# Designing a minibinder against ribosome-binding factor A

The target is ribosome-binding factor A from Petrotogaceae.

Target sequence: MSEFRKKMIESEIMKLFNKSYYTLRDPELKGHMVNTNYVKLAKDKSYVDVYVSALDGDMEKIVKKLNKAQGFFRKIIAENIRMFKVPEVRFHIDQGLQASVKVHKLLDSIEYSDENKDEQDDKSDE

Starting binder sequence: EGEDEEEEEEEEEEFEFGPSKEEILEQLRQDIEEIIRLIRRLAKALRRLKRRLRRAEGEERERIERLIERVERAIAFLLRMLRSNIQVYEDFKQ

All structures and binding effects here, however plausible, are computed rather than measured.

## 1. F92V

What does F92V do in the binder's third helix?

Predicted binding is essentially unchanged from the starting design, which remains the baseline. Phe92 rests against target Lys19 and Thr23, whereas the smaller valine reaches only Lys19, so this Thr23 contact seems dispensable.

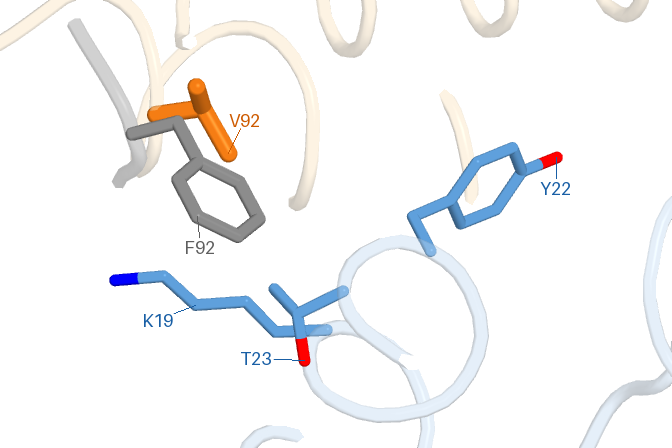
F92V, with the old side chain gray, the new one orange, and target Lys19, Tyr22 and Thr23 blue. Only one of the repeated predictions is pictured each time, with dashes for its possible hydrogen bonds; a bond that most other predictions lack is treated as absent in the text.

## 2. D31W

How does D31W, in helix 2, fare?

Computed binding goes down sharply. Tryptophan still touches target Tyr22 and Met33 and adds Gly31, but loses aspartate's hydrogen bond to Tyr22. Binder Gln27 also leaves that tyrosine. The missing bond, the added bulk or both may be responsible.

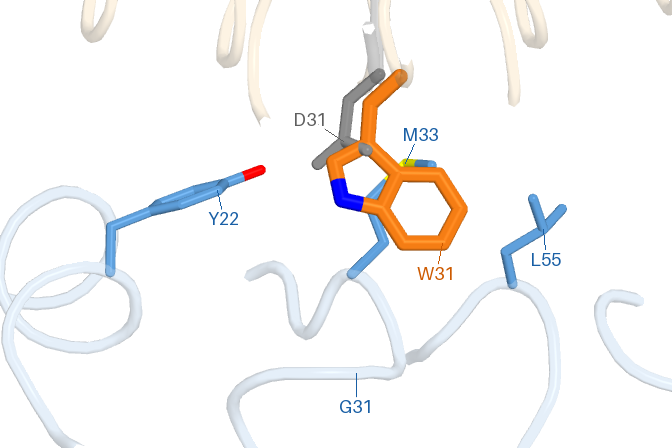
D31W beside target Tyr22, Gly31 and Met33.

## 3. E16R

Does reversing a helix 1 charge with E16R matter?

Predicted binding holds steady. Glu16 lies against target Arg25, while arginine finds no lasting partner, suggesting that the original contact contributes little.

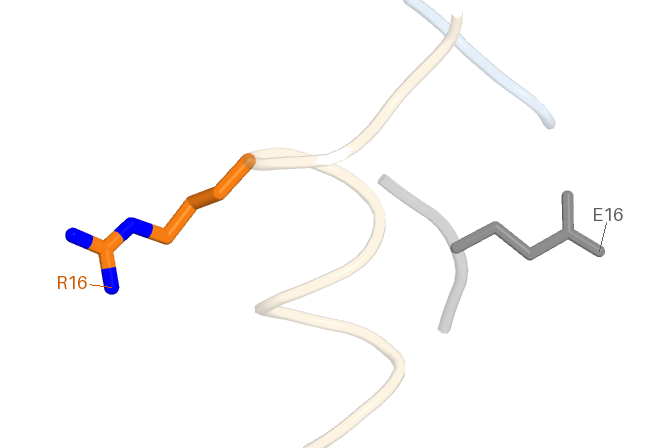
E16R, with the old binder overlaid on the new pose.

## 4. V88T

What follows from V88T in helix 3?

The modelled interface improves, and this mutant becomes the baseline. Valine touches target Asn18 and Lys19; threonine keeps only Lys19. Binder Asp91 now meets that lysine too, and binder Asn85 hydrogen-bonds to target Asn35. A hydroxyl on a similarly sized side chain may suit these polar surroundings.

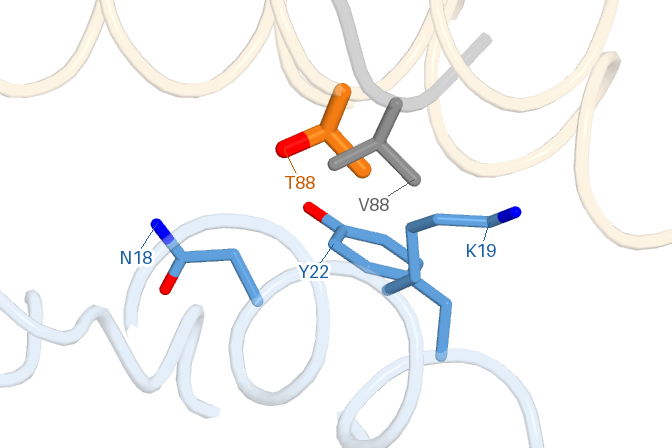
V88T near target Asn18, Lys19 and Tyr22.

## 5. G2N

What is the effect of G2N, early in helix 1?

Computed binding stays level. Neither residue has a steady target contact. The bond from binder Asn85 to target Asn35 disappears, so it probably does not explain the previous gain.

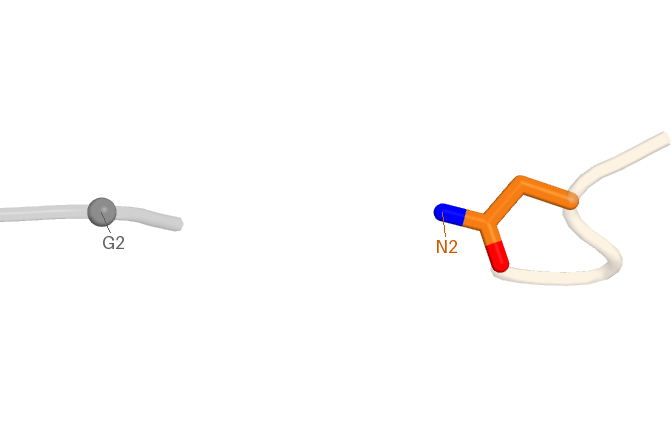
G2N, with the old binder superimposed on the new pose.

## 6. E11Y/M81L/F92W

How does E11Y/M81L/F92W compare with the baseline?

It is predicted to bind more tightly and becomes the new baseline. In helix 3, Trp92 keeps phenylalanine's contacts with target Lys19 and Thr23, and its ring NH allows a hydrogen bond to the Lys19 backbone. Leu81 retains target Met33 but trades Ala54 and Leu55 for Asn35. Position 11, in helix 1, remains without a stable partner. The new bond may help, but no substitution can be credited individually.

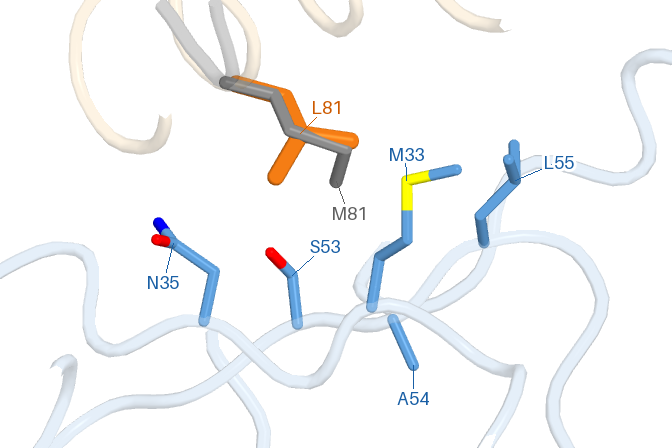
M81L among target Met33, Asn35, Ala54 and Leu55.

## 7. R48Y

What happens with R48Y in helix 2?

Predicted binding is about the same. Arginine's salt bridge to target Asp118 gives way to tyrosine packing along target Ile110, Glu111, Tyr112, Asp114 and Glu115, with a hydrogen bond to the Glu111 backbone. Broader contact brings no evident advantage.

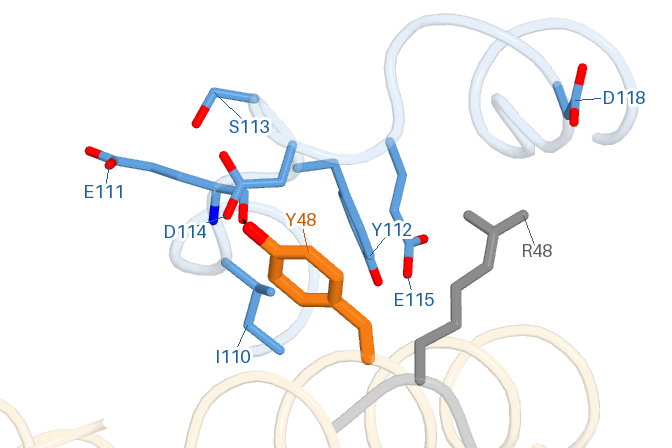
R48Y alongside target Ile110, Glu111, Asp114 and Asp118.

## 8. L38I

Does moving a side-chain branch with L38I make a difference?

The modelled interface is no better or worse. Both isomers reach from helix 2 to target Val103 and His104, so either nonpolar shape appears acceptable.

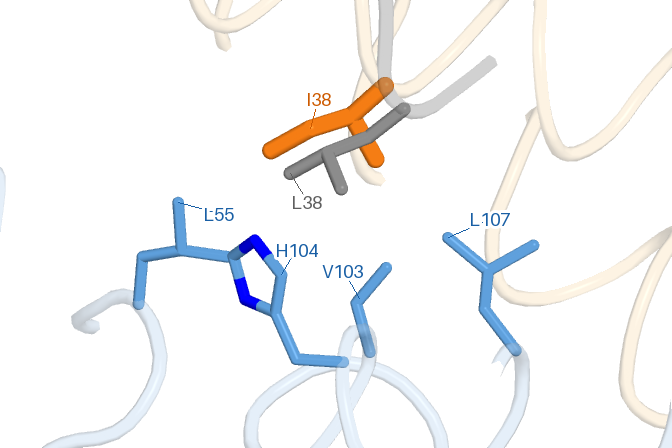
L38I facing target Val103 and His104.

## 9. R52K

How does R52K in helix 2 perform?

Computed binding hardly moves. Lysine preserves arginine's positive charge and its salt bridge to target Asp114, which probably explains the tolerance.

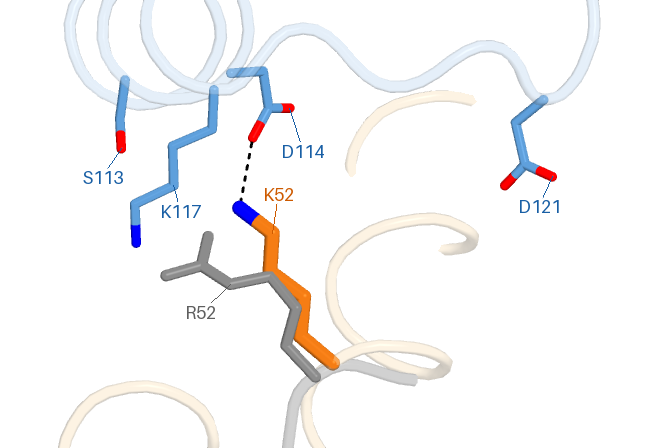
R52K near target Asp114, Lys117 and Asp121.

## 10. L28Y/T88E/D91Q

What does L28Y/T88E/D91Q do across helices 2 and 3?

Predicted binding is greatly reduced. Position 28 still meets target Tyr22, positions 88 and 91 still meet target Lys19, and Glu88 adds target Asn18. However, binder Ser84 loses its hydrogen bond to Asn18, and binder Arg80 leaves target Leu97. The longer glutamate may disturb the polar patch, though its effect is not isolated.

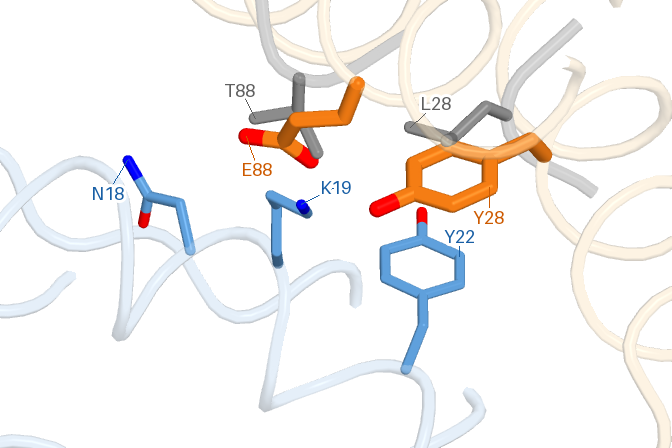
T88E and L28Y with target Asn18, Lys19 and Tyr22.

## 11. P19S/R41M/F77Y

What comes of P19S/R41M/F77Y?

The modelled interface deteriorates, and the binder shifts. In the loop, Ser19 only grazes target Thr23, where proline rested. In helix 2, uncharged Met41 exchanges target Leu107 and a salt bridge with Glu111 for contact with Leu106. In helix 3, Tyr77 keeps target Leu97 and hydrogen-bonds to Ser53, but loses Leu55 and Val101. Any of these losses could contribute.

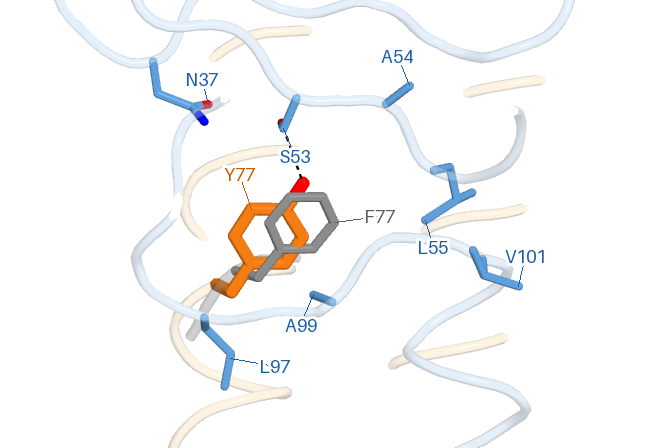
F77Y amid target Ser53, Leu55, Leu97 and Val101.

## 12. E34Y

Does E34Y in helix 2 alter the prediction?

Computed binding is much as before. Tyrosine keeps glutamate's contact with target Met33, reaches Leu55 and hydrogen-bonds to His104. Binder Leu38 loses target Val103, possibly offsetting those additions.

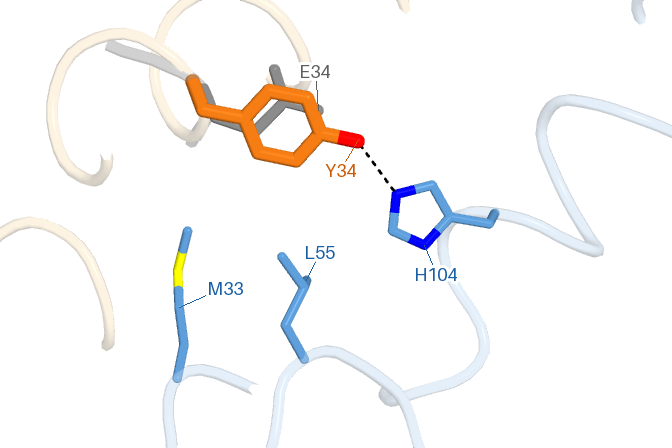
E34Y beside target Met33, Leu55 and His104.

## 13. R70V

What does shortening a helix 3 side chain with R70V do?

It leaves predicted binding effectively unchanged. Both residues lean on target Leu106, a nonpolar contact that apparently needs no charge.

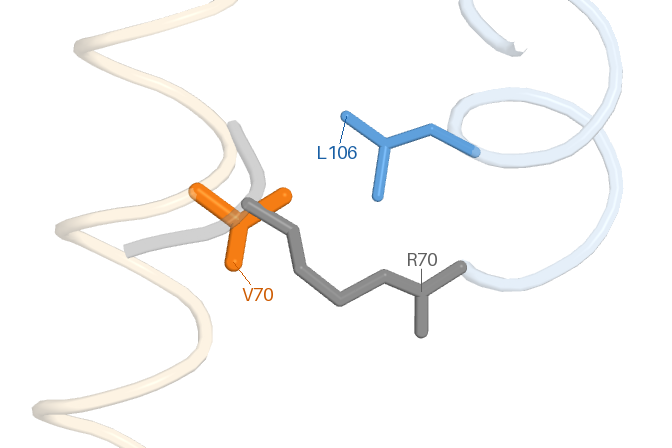
R70V next to target Leu106.

## 14. I24P/R52L/D91A

How does the mutant I24P/R52L/D91A fare?

It is predicted to bind far more weakly and cannot be placed reliably, so its contacts are unknown. In the baseline, Ile24 touches target Tyr22 and Thr23, Arg52 pairs with target Asp114, and Asp91 meets target Lys19. Proline, lacking a backbone NH, might distort helix 2, but removing either charge could also matter.

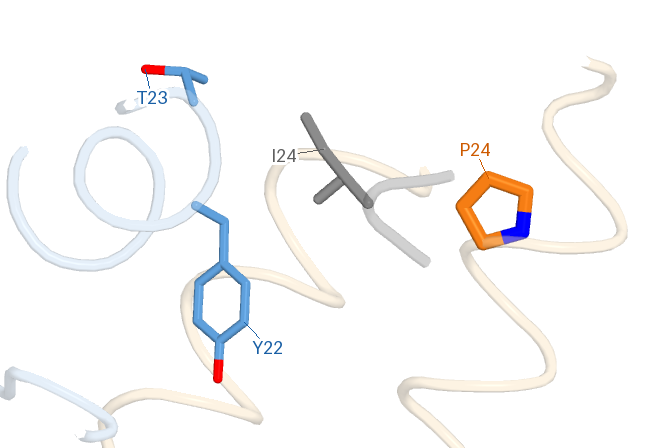
I24P overlaid on the baseline pose, near target Tyr22 and Thr23.

## 15. L78F/R80T/W92E

What results from L78F/R80T/W92E, all in helix 3?

Computed binding goes down steeply, and the pose changes. Phe78 keeps target Val103 and adds Leu55. The shorter Thr80 loses the hydrogen bond to target Asn37 and scarcely reaches Leu97. Glu92 merely brushes target Lys19, giving up tryptophan's packing and hydrogen bond. These losses plausibly outweigh the added contact.

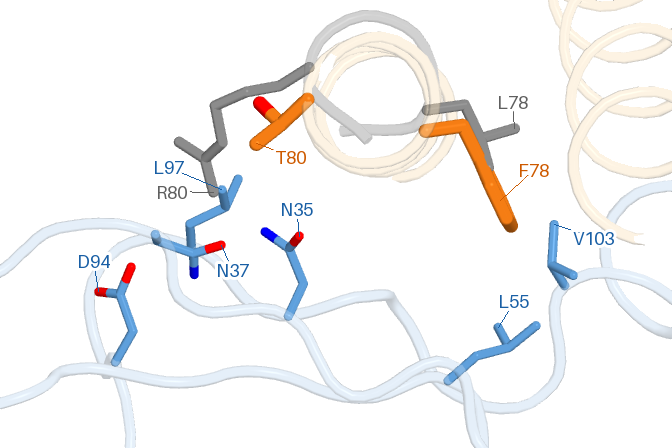
L78F and R80T with target Asn37, Leu55, Leu97 and Val103.

## 16. D31L/L42D/R80F

Where does D31L/L42D/R80F leave the design?

The modelled interface deteriorates markedly as the binder repositions. Leu31 still touches target Tyr22 and Met33 but lacks the hydrogen bond to Tyr22. Asp42, in helix 2, swaps nonpolar packing against target Leu107 for a hydrogen bond to His104. Phe80 touches target Asn37 without bonding and loses Leu97. The missing Tyr22 bond echoes D31W, although all three substitutions may contribute.

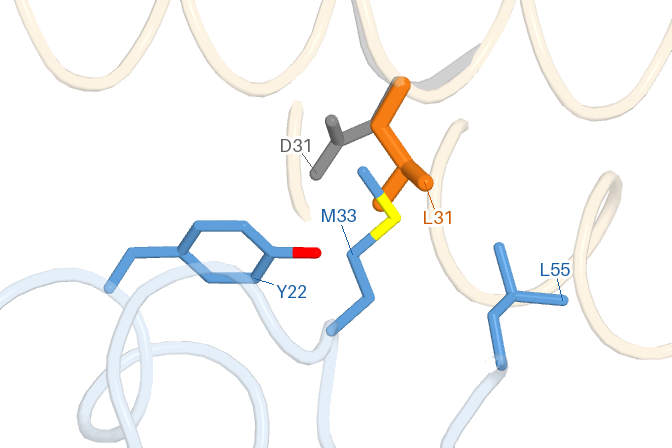
D31L near target Tyr22, Met33 and Leu55.

## 17. W92D

What does W92D do alone?

It is predicted to impair binding. Aspartate forms a salt bridge with target Lys19 but loses the bond to its backbone and the contact with Thr23. Binder Asp91 also leaves Lys19. Since valine loses Thr23 harmlessly in the starting design, the likelier costs are the lost hydrogen bond or an acid beside Asp91.

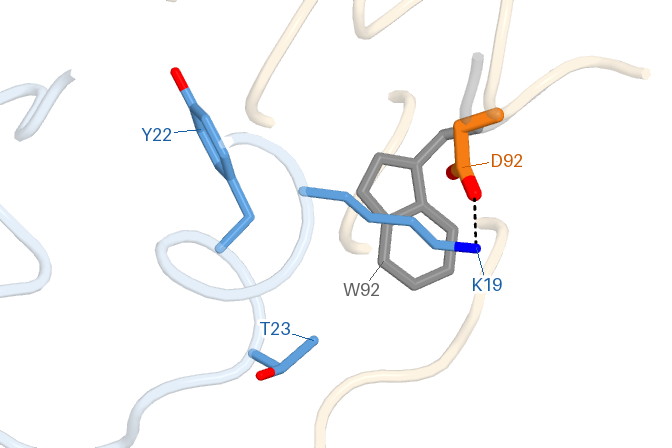
W92D beside target Lys19, Tyr22 and Thr23.

## 18. R48A

How does trimming a side chain with R48A affect the design?

Predicted binding stays about level. Alanine gives up the salt bridge to target Asp118 and only skims Asp114. Together with R48Y, this suggests the bridge is optional.

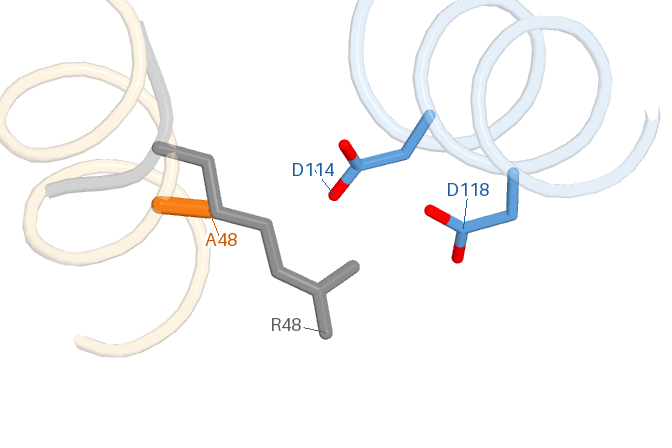
R48A near target Asp114 and Asp118.

## 19. R73Y

What does R73Y change in helix 3?

Computed binding shows no clear change. Arginine has no stable partner, whereas tyrosine lies against target Leu97, Gln98 and Val101 and hydrogen-bonds to the backbones of the first two. Binder Phe77 loses Leu97, so one contact may simply replace another.

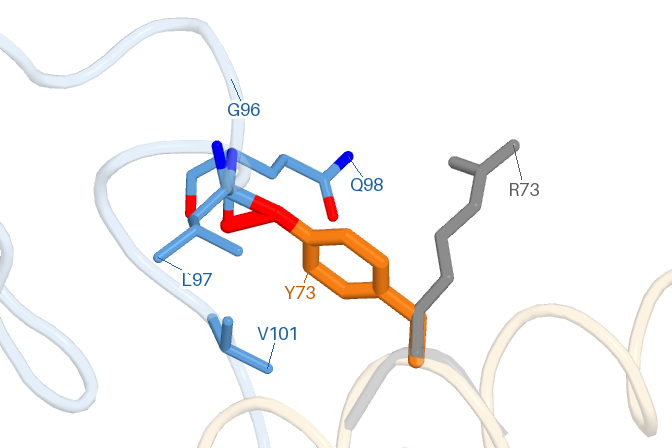
R73Y alongside target Leu97, Gln98 and Val101.

## What the predictions favor

The best design is mutant 6, which carries E11Y/M81L/V88T/F92W and is predicted to bind more tightly than the start.

Final sequence: EGEDEEEEEEYEEEFEFGPSKEEILEQLRQDIEEIIRLIRRLAKALRRLKRRLRRAEGEERERIERLIERVERAIAFLLRLLRSNIQTYEDWKQ

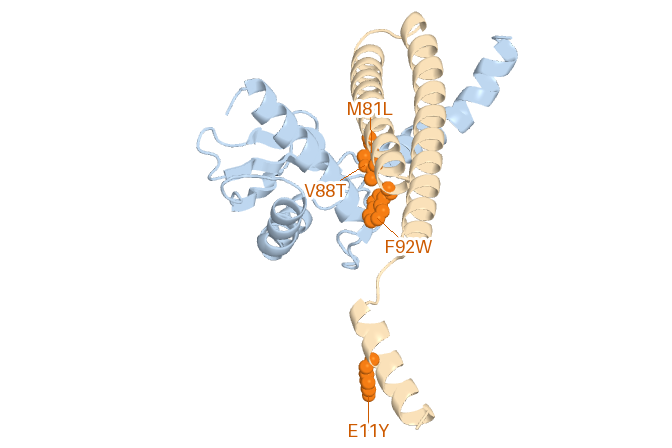
The final complex, with the target pale blue, the binder pale orange and the side chains of E11Y/M81L/V88T/F92W as orange spheres.

Around target Asn18, Lys19 and Tyr22, the predictions favor well-placed hydrogen bonds combined with packing. The binder supplies a short acceptor at Asp31, polar Ser84 and Asn85, a small hydroxyl-bearing Thr88 and an aromatic donor at Trp92. Only V88T improves predicted binding as a lone substitution; Trp92 and Leu81 arrive together with Tyr11.

Nonpolar binder residues Leu38, Leu42, Phe77, Leu78 and Leu81 cover target Met33, Leu55, Leu97, Val103 and Leu107. Binder Arg41, Arg52 and Arg80 offer long, charged side chains to target Glu111, Asp114 and Asn37, respectively, though their individual importance is unresolved. Binder positions 34, 48, 70 and 73 tolerate quite different residues, and extra tyrosine contacts at 34, 48 or 73 bring no predicted gain.

The predictions argue against tryptophan at binder position 31 and aspartate at 92. Less certainly, because the evidence comes from combined substitutions, they also disfavor proline at 24, leucine at 31 and acidic residues at 42 or 88.